# Mutating a nanobody against a bacterial YcgL domain protein

The starting design is a 126-residue nanobody modelled against the bacterial YcgL domain-containing protein CSA09_01350.

Target sequence: MQCTVYKSTKKQDAYIYIAIKDDFSCVPESLLKLFGEPVHVMDLDLQPERKLAQEKTAEVLQNLGEQGWHLQMPRENNWGMIKH

Starting nanobody: QVQLVESGGGPVEAGGSLRLSCAASGRTFERYNMAWFRQAPGKEREFLSVLNAKTGRSSIADSVKGRFTMSRDPAKITVYLQMNGLKPEDTAVYYCAALDTVAARKSSGGRPKYDWGQGTQVTVSS

In silico complex, binder last:
């Protein structure tokens, strides 16, 4: 599935995937306020088996197909046993 | 709310072409992102294409790129899916869907969902 990835200007390491390049018309206004001005990162052809082929790829494809966008927040390494 | 009526499905021989139509009613067409999906028996629903009805900008799934084209008629409240080089594996129920972009932008926690048509059957024989 073709999509475009943008980086958040307000949240470090946050990204949004958009189904129609440069078209944020289906993204909640409240989300965009928190995300800030999107900065283009890359155009992406997202295949179900692409690279790591994890459930995250399947989730991105599902959200793109159901709502037209997918928000990727920075992952916190949280093993429970090594928390500071 | 928008009501969607698909048409243009039916039987077709392999290598043939069909043009699916989706007429939208009840609301201003330009506020929607319009999409095509399909679902073959025993499979999950597959995204094919999405188009912004106001701008005509679109995206299409790689699995059908080069064979299928989504378009709109600005003079009508209609989007199309032109399907060329049809194969037996294209046999499915094809759905038109609409996402209200005004409602999506105003949402504060819920995910706005597509409104769905009833579907039109496409059957490709070899």
């Amino acid at each position: 599935m073709q999509c475009t990835v943008y980086k958040s200007t307000k949240k470090q390491d946050a990204y949004i995937y958009i189904a129609i390049k440069d078209d944020f018309s289906c993204v909640p206004e409240s989300l965009l306020k928190l995300f800030g001005e999107p900065v283009h990162v890359m155009d992406l052809d997202l295949q179900p088996e692409r690279k790591l082929a994890q459930e995250k790829t399947a989730e991105v494809l599902q959200n793109l197909g159901e709502q037209g966008w997918h928000l990727q927040m920075p992952r916190e390494n949280n093993w429970g046993m090594i928390k500071h | 709310q928008v009501q969607l009526v698909e048409s243009g499905g039916g039987p077709v021989e392999a290598g043939g072409s069909l043009r699916l139509s989706c007429a939208a009613s009840g609301r201003t067409f330009e506020r929607y992102n319009m999409a095509w999906f399909r679902q073959a028996p025993g499979k999950e629903r597959e995204f094919l294409s999405v188009l912004n009805a106001k701008t005509g900008r679109s995206s299409i799934a790689d699995s059908v790129k080069g064979r299928f084209t989504m378009s709109r008629d600005p003079a009508k409240i209609t989007v199309y899916l032109q399907m060329n080089g049809l194969k037996p594996e294209d046999t499915a129920v094809y759905y038109c869907a609409a996402l209200d972009t005004v409602a999506a932008r105003k949402s504060s926690g819920g995910r706005p969902k597509y409104d769905w048509g009833q579907g039109t059957q496409v059957t490709v024989s070899s």

Residues are numbered sequentially along each chain, not by an antibody scheme. All structures and binding effects described here are computed, and none has been measured.

The nanobody covers a target loop around Ile20 to Cys26 and a helix around Gln62 to Gln67. Its CDR2 sets Val50 against target Ile20 and makes hydrogen bonds through Asn52, Arg57 and Ser59. CDR3 spans both regions, with Arg105 on target Ser25 and Glu29, and Arg111 in a salt bridge with target Glu66. Framework residues Phe37 and Phe47 rest on target Gly65.

Each variant is compared with the parent sequence, the best design up to that point.

## N33H/L99V

N33H/L99V is predicted to be beneficial. In CDR1, Asn33 only grazes the target loop, whereas His33 hydrogen-bonds to target Asp23 and Ser25 and lies against Cys26. In CDR3, shortening Leu99 gives up contact with target Gln67, which binder Pro112 picks up. Histidine's longer reach and polar ring plausibly explain the gain, although neither mutation is tested alone. Both enter the parent sequence.

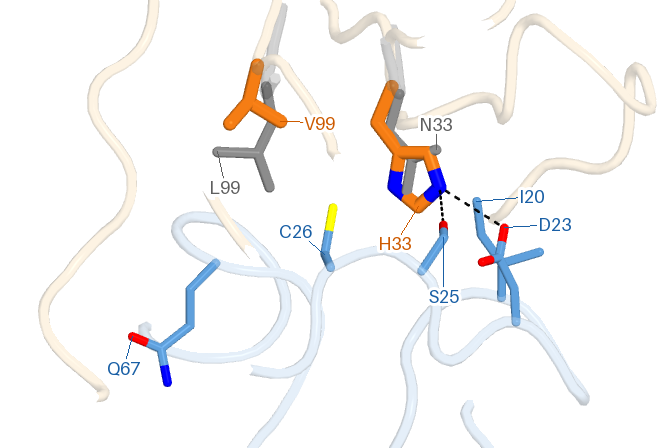
N33H/L99V, with old side chains in gray, new ones in orange, and target Ile20, Asp23, Ser25, Cys26 and Gln67 in blue. Only one of the repeated predictions is pictured each time, with dashes for its possible hydrogen bonds; the discussion ignores those that don't recur across predictions.

## S107V/Y114R

With S107V/Y114R in CDR3, predicted affinity rises. Arg114 keeps the tyrosine's hydrogen bond to the backbone of target Gly65 and adds one to that of Glu66, as suits a flexible side chain rich in donors. Position 107 stays at the fringe of the interface. Binder Arg105 gains a salt bridge to target Glu29, while Arg111 loses its bridge to Glu66. Both mutations are carried forward.

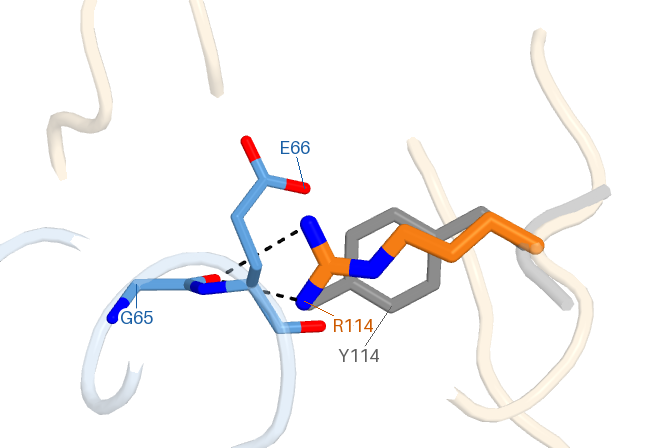
Y114R beside target Gly65 and Glu66.

## A104G/R105E

A104G/R105E ranks far lower. In the parent sequence, Ala104 touches target Cys26, and Arg105 engages target Ser25 and Glu29. The variant cannot be placed reliably, but likely problems are a negative charge facing Glu29 and a looser CDR3 with glycine.

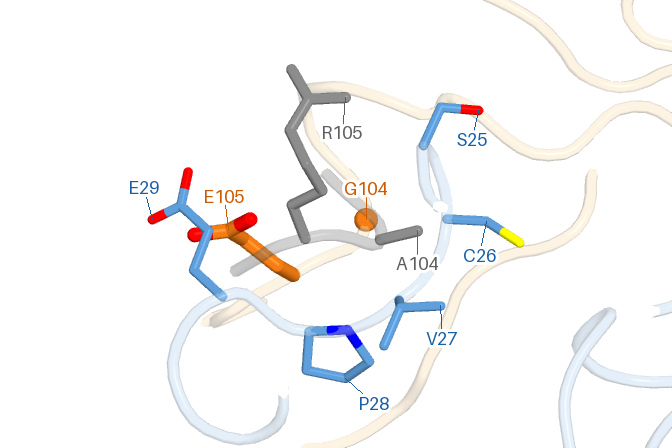
A104G/R105E laid onto the parent pose, beside target Ser25 through Glu29.

## V50Y/R114Y

The calculation strongly disfavors V50Y/R114Y and finds no dependable binding mode. Tyr114 is accommodated in the starting design, so suspicion falls on Tyr50, whose ring may not fit where valine meets target Ile20.

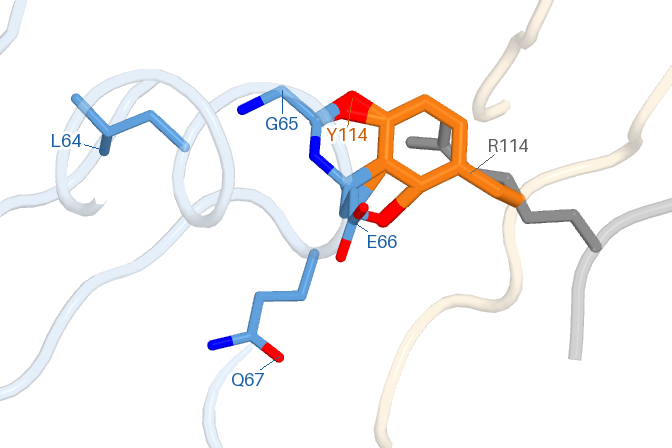
R114Y with target Leu64 through Gln67.

## H33Y/V107S

H33Y/V107S is predicted to diminish binding. Tyr33 spreads across the target loop and bonds to Asp23, but loses histidine's hydrogen bond to Ser25. Broader contact may not repay that loss. Ser107 is as peripheral as the valine, though it could share the cost.

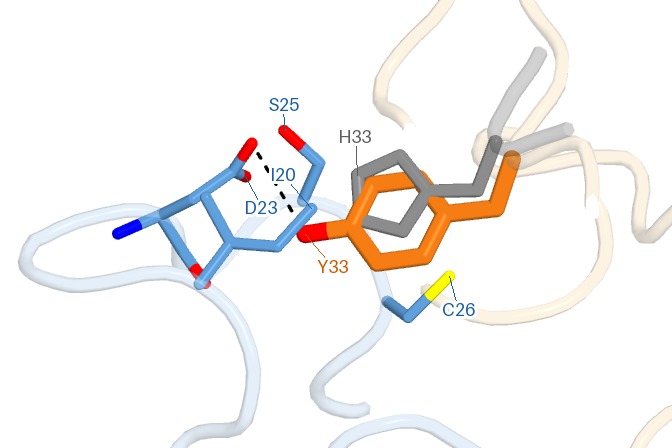
H33Y among target Ile20, Asp23, Ser25 and Cys26.

## N52I/S59A

Predicted affinity falls sharply with N52I/S59A. In the parent sequence, Asn52 hydrogen-bonds to target Asp23, and Ser59 to the backbone of target Gln2 and Ala19. Hydrocarbon side chains cannot make these bonds, which may be why no convincing complex emerges.

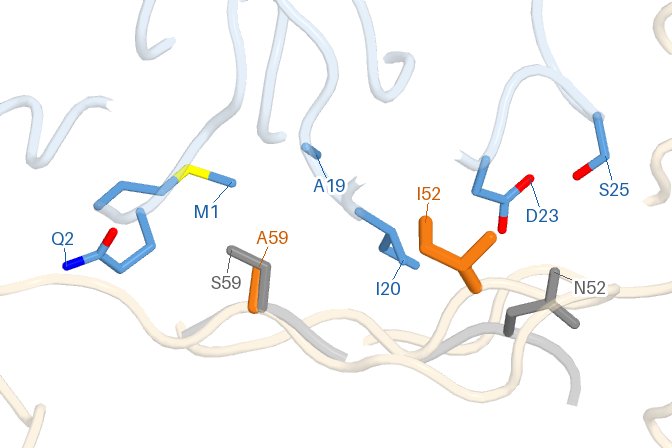
N52I/S59A superimposed on the parent pose, near target Gln2, Ala19 and Asp23.

## H33M/M34F/T101P

H33M/M34F/T101P is predicted to be strongly deleterious. Met33 still touches target Cys26 but forfeits the hydrogen bonds to Asp23 and Ser25, a plausible cost. Position 34 has no lasting target contact, so phenylalanine would more likely act through the nanobody's fold. Pro101 adds contact with target Cys26 but also constrains CDR3.

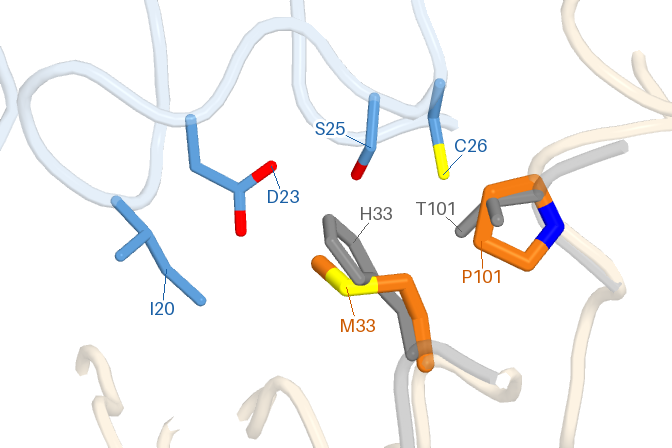
H33M and T101P with target Ile20, Asp23, Ser25 and Cys26.

## S59T/R111Q

S59T/R111Q ranks lower. Thr59 leans on target Met1 and Gln2 and keeps the backbone bond to Ala19, but loses the one to Gln2. Gln111 only skims the target helix, where arginine bonds to Asn63 and lies along Gln62 and Glu66. Either loss could account for the result.

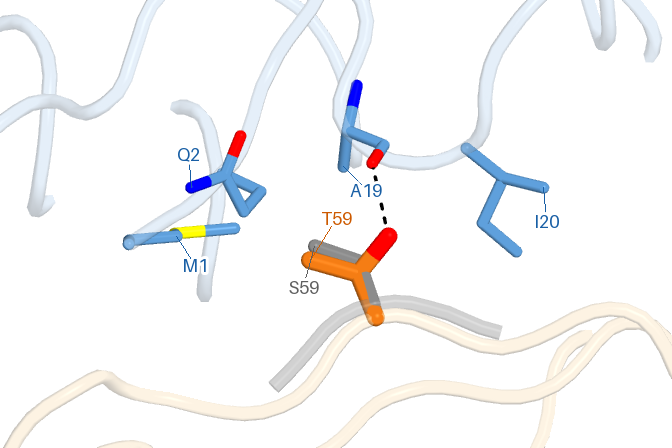
S59T beside target Met1, Gln2, Ala19 and Ile20.

## N52S/R57Y/S58N

N52S/R57Y/S58N is heavily disfavored by the calculation. Its placement is uncertain, so the clues come from the parent's CDR2. Serine may fall short of target Asp23, and tyrosine may not reproduce the bond from Arg57 to the backbone of target Lys21. Ser58 has little contact to lose.

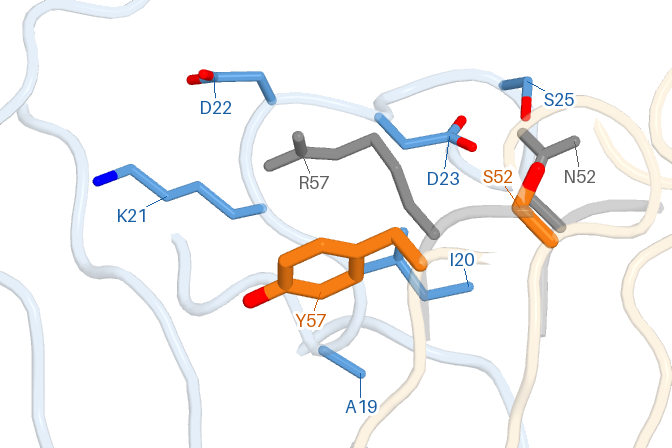
R57Y and N52S along target Ala19 through Asp23, and Ser25.

## N52D/R114L

For N52D/R114L, predicted affinity falls steeply, and the model settles on no trustworthy arrangement. Asp52 would face the like charge of target Asp23, while a leucine side chain cannot donate hydrogen bonds to the backbone of target Gly65 and Glu66.

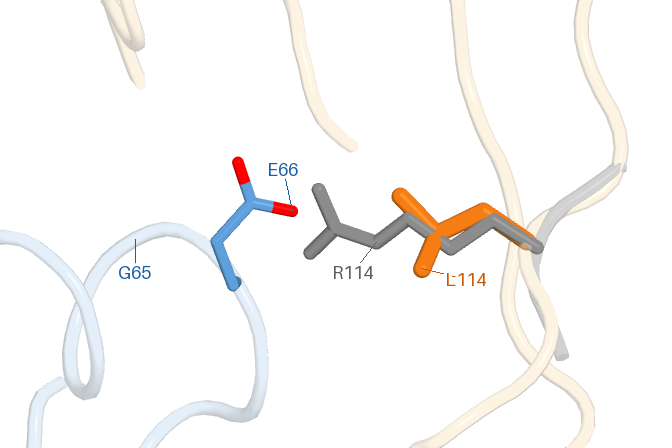
R114L overlaid on the parent pose, beside target Gly65 and Glu66.

## V50W/A104V

V50W/A104V ranks far below the parent sequence. Both mutations enlarge small side chains that already touch the target, Val50 at Ile20 and Ala104 at Cys26. Crowding is a reasonable inference, though there is no reliable structure to confirm it.

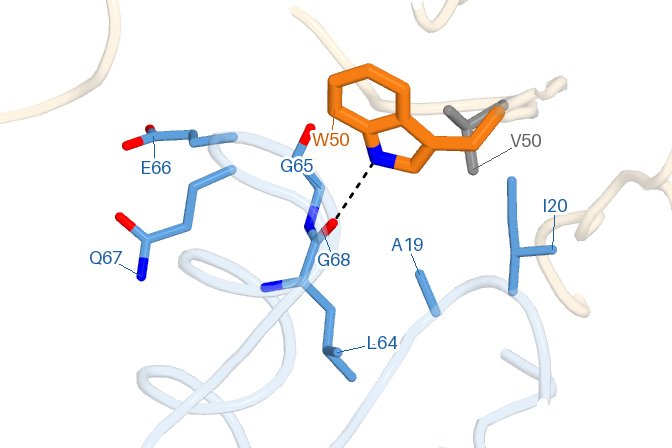
V50W with target Ala19, Ile20 and Leu64 through Gly68.

## L51G/R114Y

L51G/R114Y is predicted to diminish binding greatly. The contacts do not explain this: Tyr114 retains the arginine's backbone bonds to target Gly65 and Glu66, and position 51 only brushes target Ile20 either way. Glycine may instead remove internal support for CDR2.

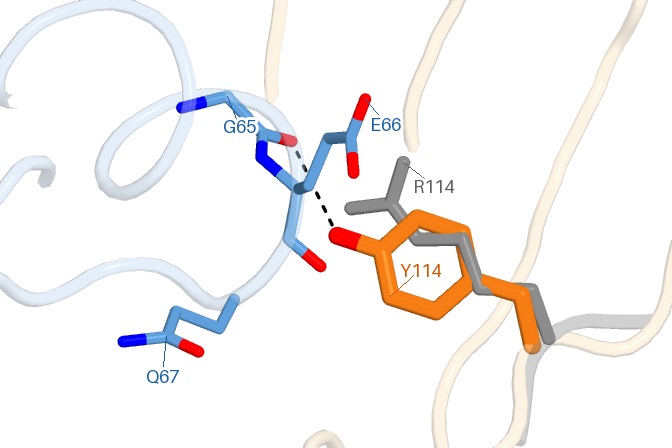
R114Y next to target Gly65, Glu66 and Gln67.

## N52D/R57E

The calculation strongly disfavors N52D/R57E, leaving its orientation unresolved. The side chains that bond to target Asp23 and the Lys21 backbone both become acidic. Repulsion seems likely, since this target loop carries Asp22 as well as Asp23.

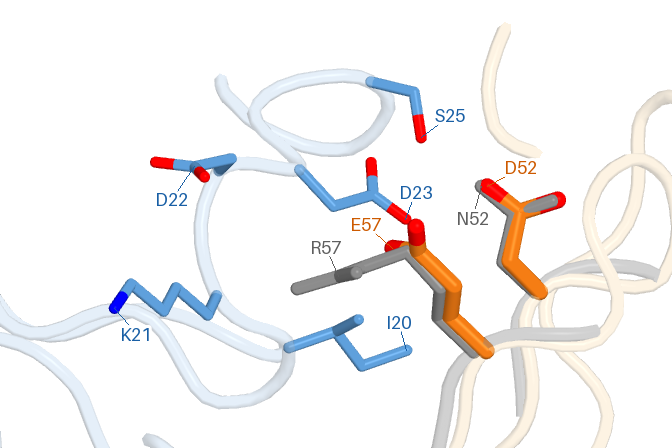
N52D/R57E laid onto the parent pose, near target Lys21, Asp22 and Asp23.

## E30D/H33Y/V107S

E30D/H33Y/V107S is predicted to be deleterious. Tyr33 again bonds to target Asp23 but not Ser25. Binder position 30 makes no persistent contact with either acid, and the outcome resembles that of H33Y/V107S, suggesting that E30D matters little.

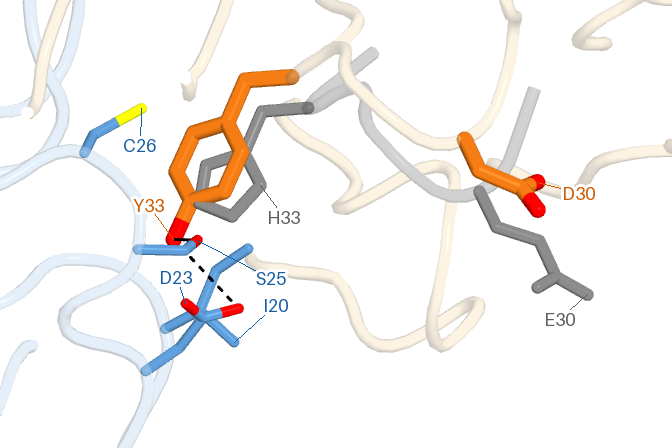
H33Y and E30D with target Ile20, Asp23, Ser25 and Cys26.

## T101V/G110P

T101V/G110P ranks much lower and yields no well-defined complex. Valine removes a hydroxyl from a residue touching target Ser25. Gly110 has no stable target contact, but proline there could distort the CDR3 backbone that positions Arg111.

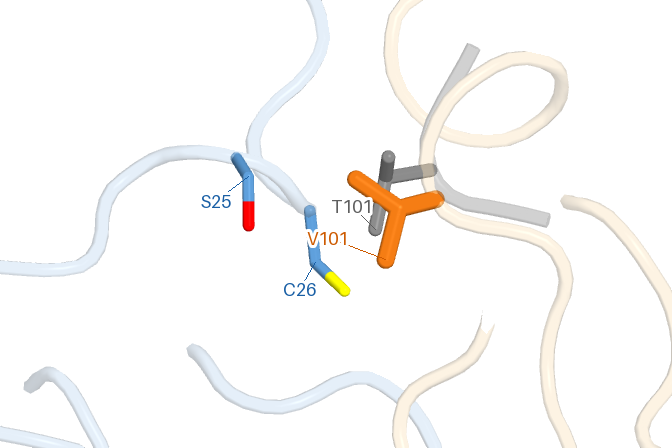
T101V beside target Ser25 and Cys26.

## T101P/R111H

Predicted affinity falls with T101P/R111H. Pro101 touches target Cys26 as well as Ser25, while the shorter His111 bonds to target Gln67 in place of Asn63. Losing arginine's reach and charge near target Glu66 may be the cost, although proline could contribute.

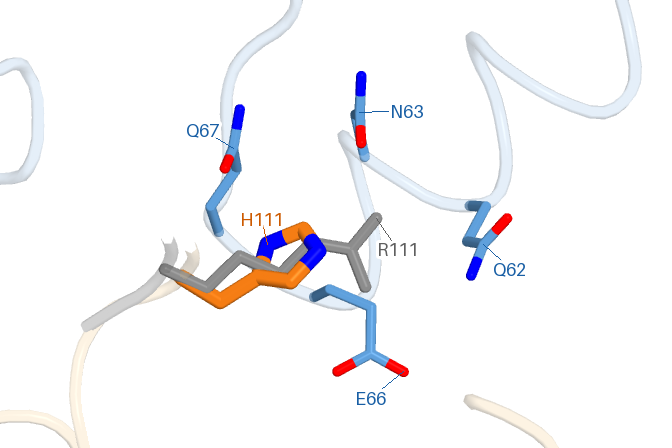
R111H with target Gln62, Asn63, Glu66 and Gln67.

## T28D/V99R/A103E

T28D/V99R/A103E is predicted to boost binding. Val99 makes no consistent contact, whereas Arg99 reaches both target regions, resting on Cys26 and bonding to the backbone of Glu66. Binder Thr101 gains contact with target Cys26, and Arg114 loses its packing against Glu66 but keeps its hydrogen bonds. Positions 28 and 103 remain without regular target contact, making Arg99 the likeliest contributor, though it is not isolated. All three mutations are kept.

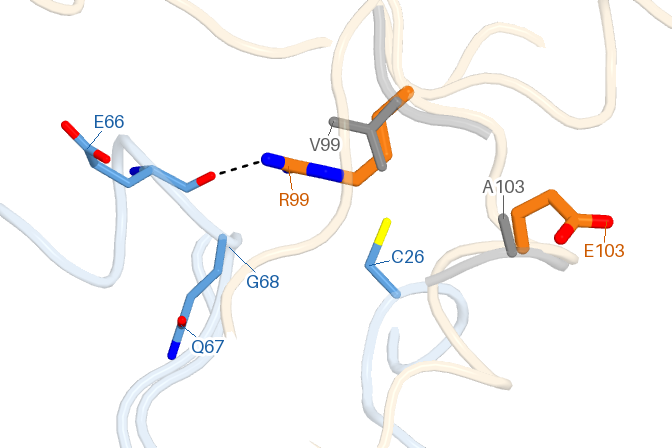
V99R and A103E with target Cys26, Glu66, Gln67 and Gly68.

## The resulting design

The best design overall carries T28D/N33H/L99R/A103E/S107V/Y114R. It ranks far higher than the start, and its interface is predicted with moderate confidence.

Final sequence: QVQLVESGGGPVEAGGSLRLSCAASGRDFERYHMAWFRQAPGKEREFLSVLNAKTGRSSIADSVKGRFTMSRDPAKITVYLQMNGLKPEDTAVYYCAARDTVEARKVSGGRPKRDWGQGTQVTVSS

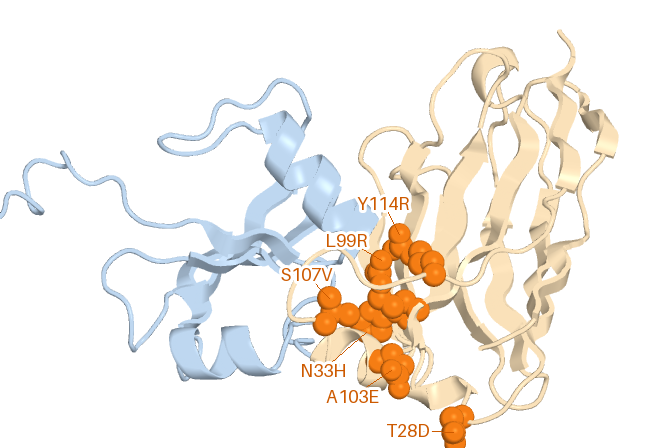
The whole complex, with the target pale blue, the binder pale orange, and side chains that differ from the start as orange spheres.

## What this target wants from a binder

At the target loop, the predictions favor well-placed hydrogen-bond donors: binder His33 for Asp23 and Ser25, Asn52 for Asp23, Arg57 for the Lys21 backbone, and Ser59 for the backbone of Ala19 and nearby Gln2. Compact side chains are preferred at binder positions 50 and 104, against target Ile20 and Cys26.

In CDR3, the predictions favor arginine. Arg105 and Arg111 pair with target Glu29 and Glu66, while Arg99 and Arg114 bond to the backbone of the target helix.

They argue against acids at binder positions 52, 57 and 105, large aromatics at 50, and nonpolar replacements for hydrogen-bonding side chains. New glycines and prolines also appear only in lower-ranking variants. Because every variant combines mutations, these preferences for individual positions remain inferences.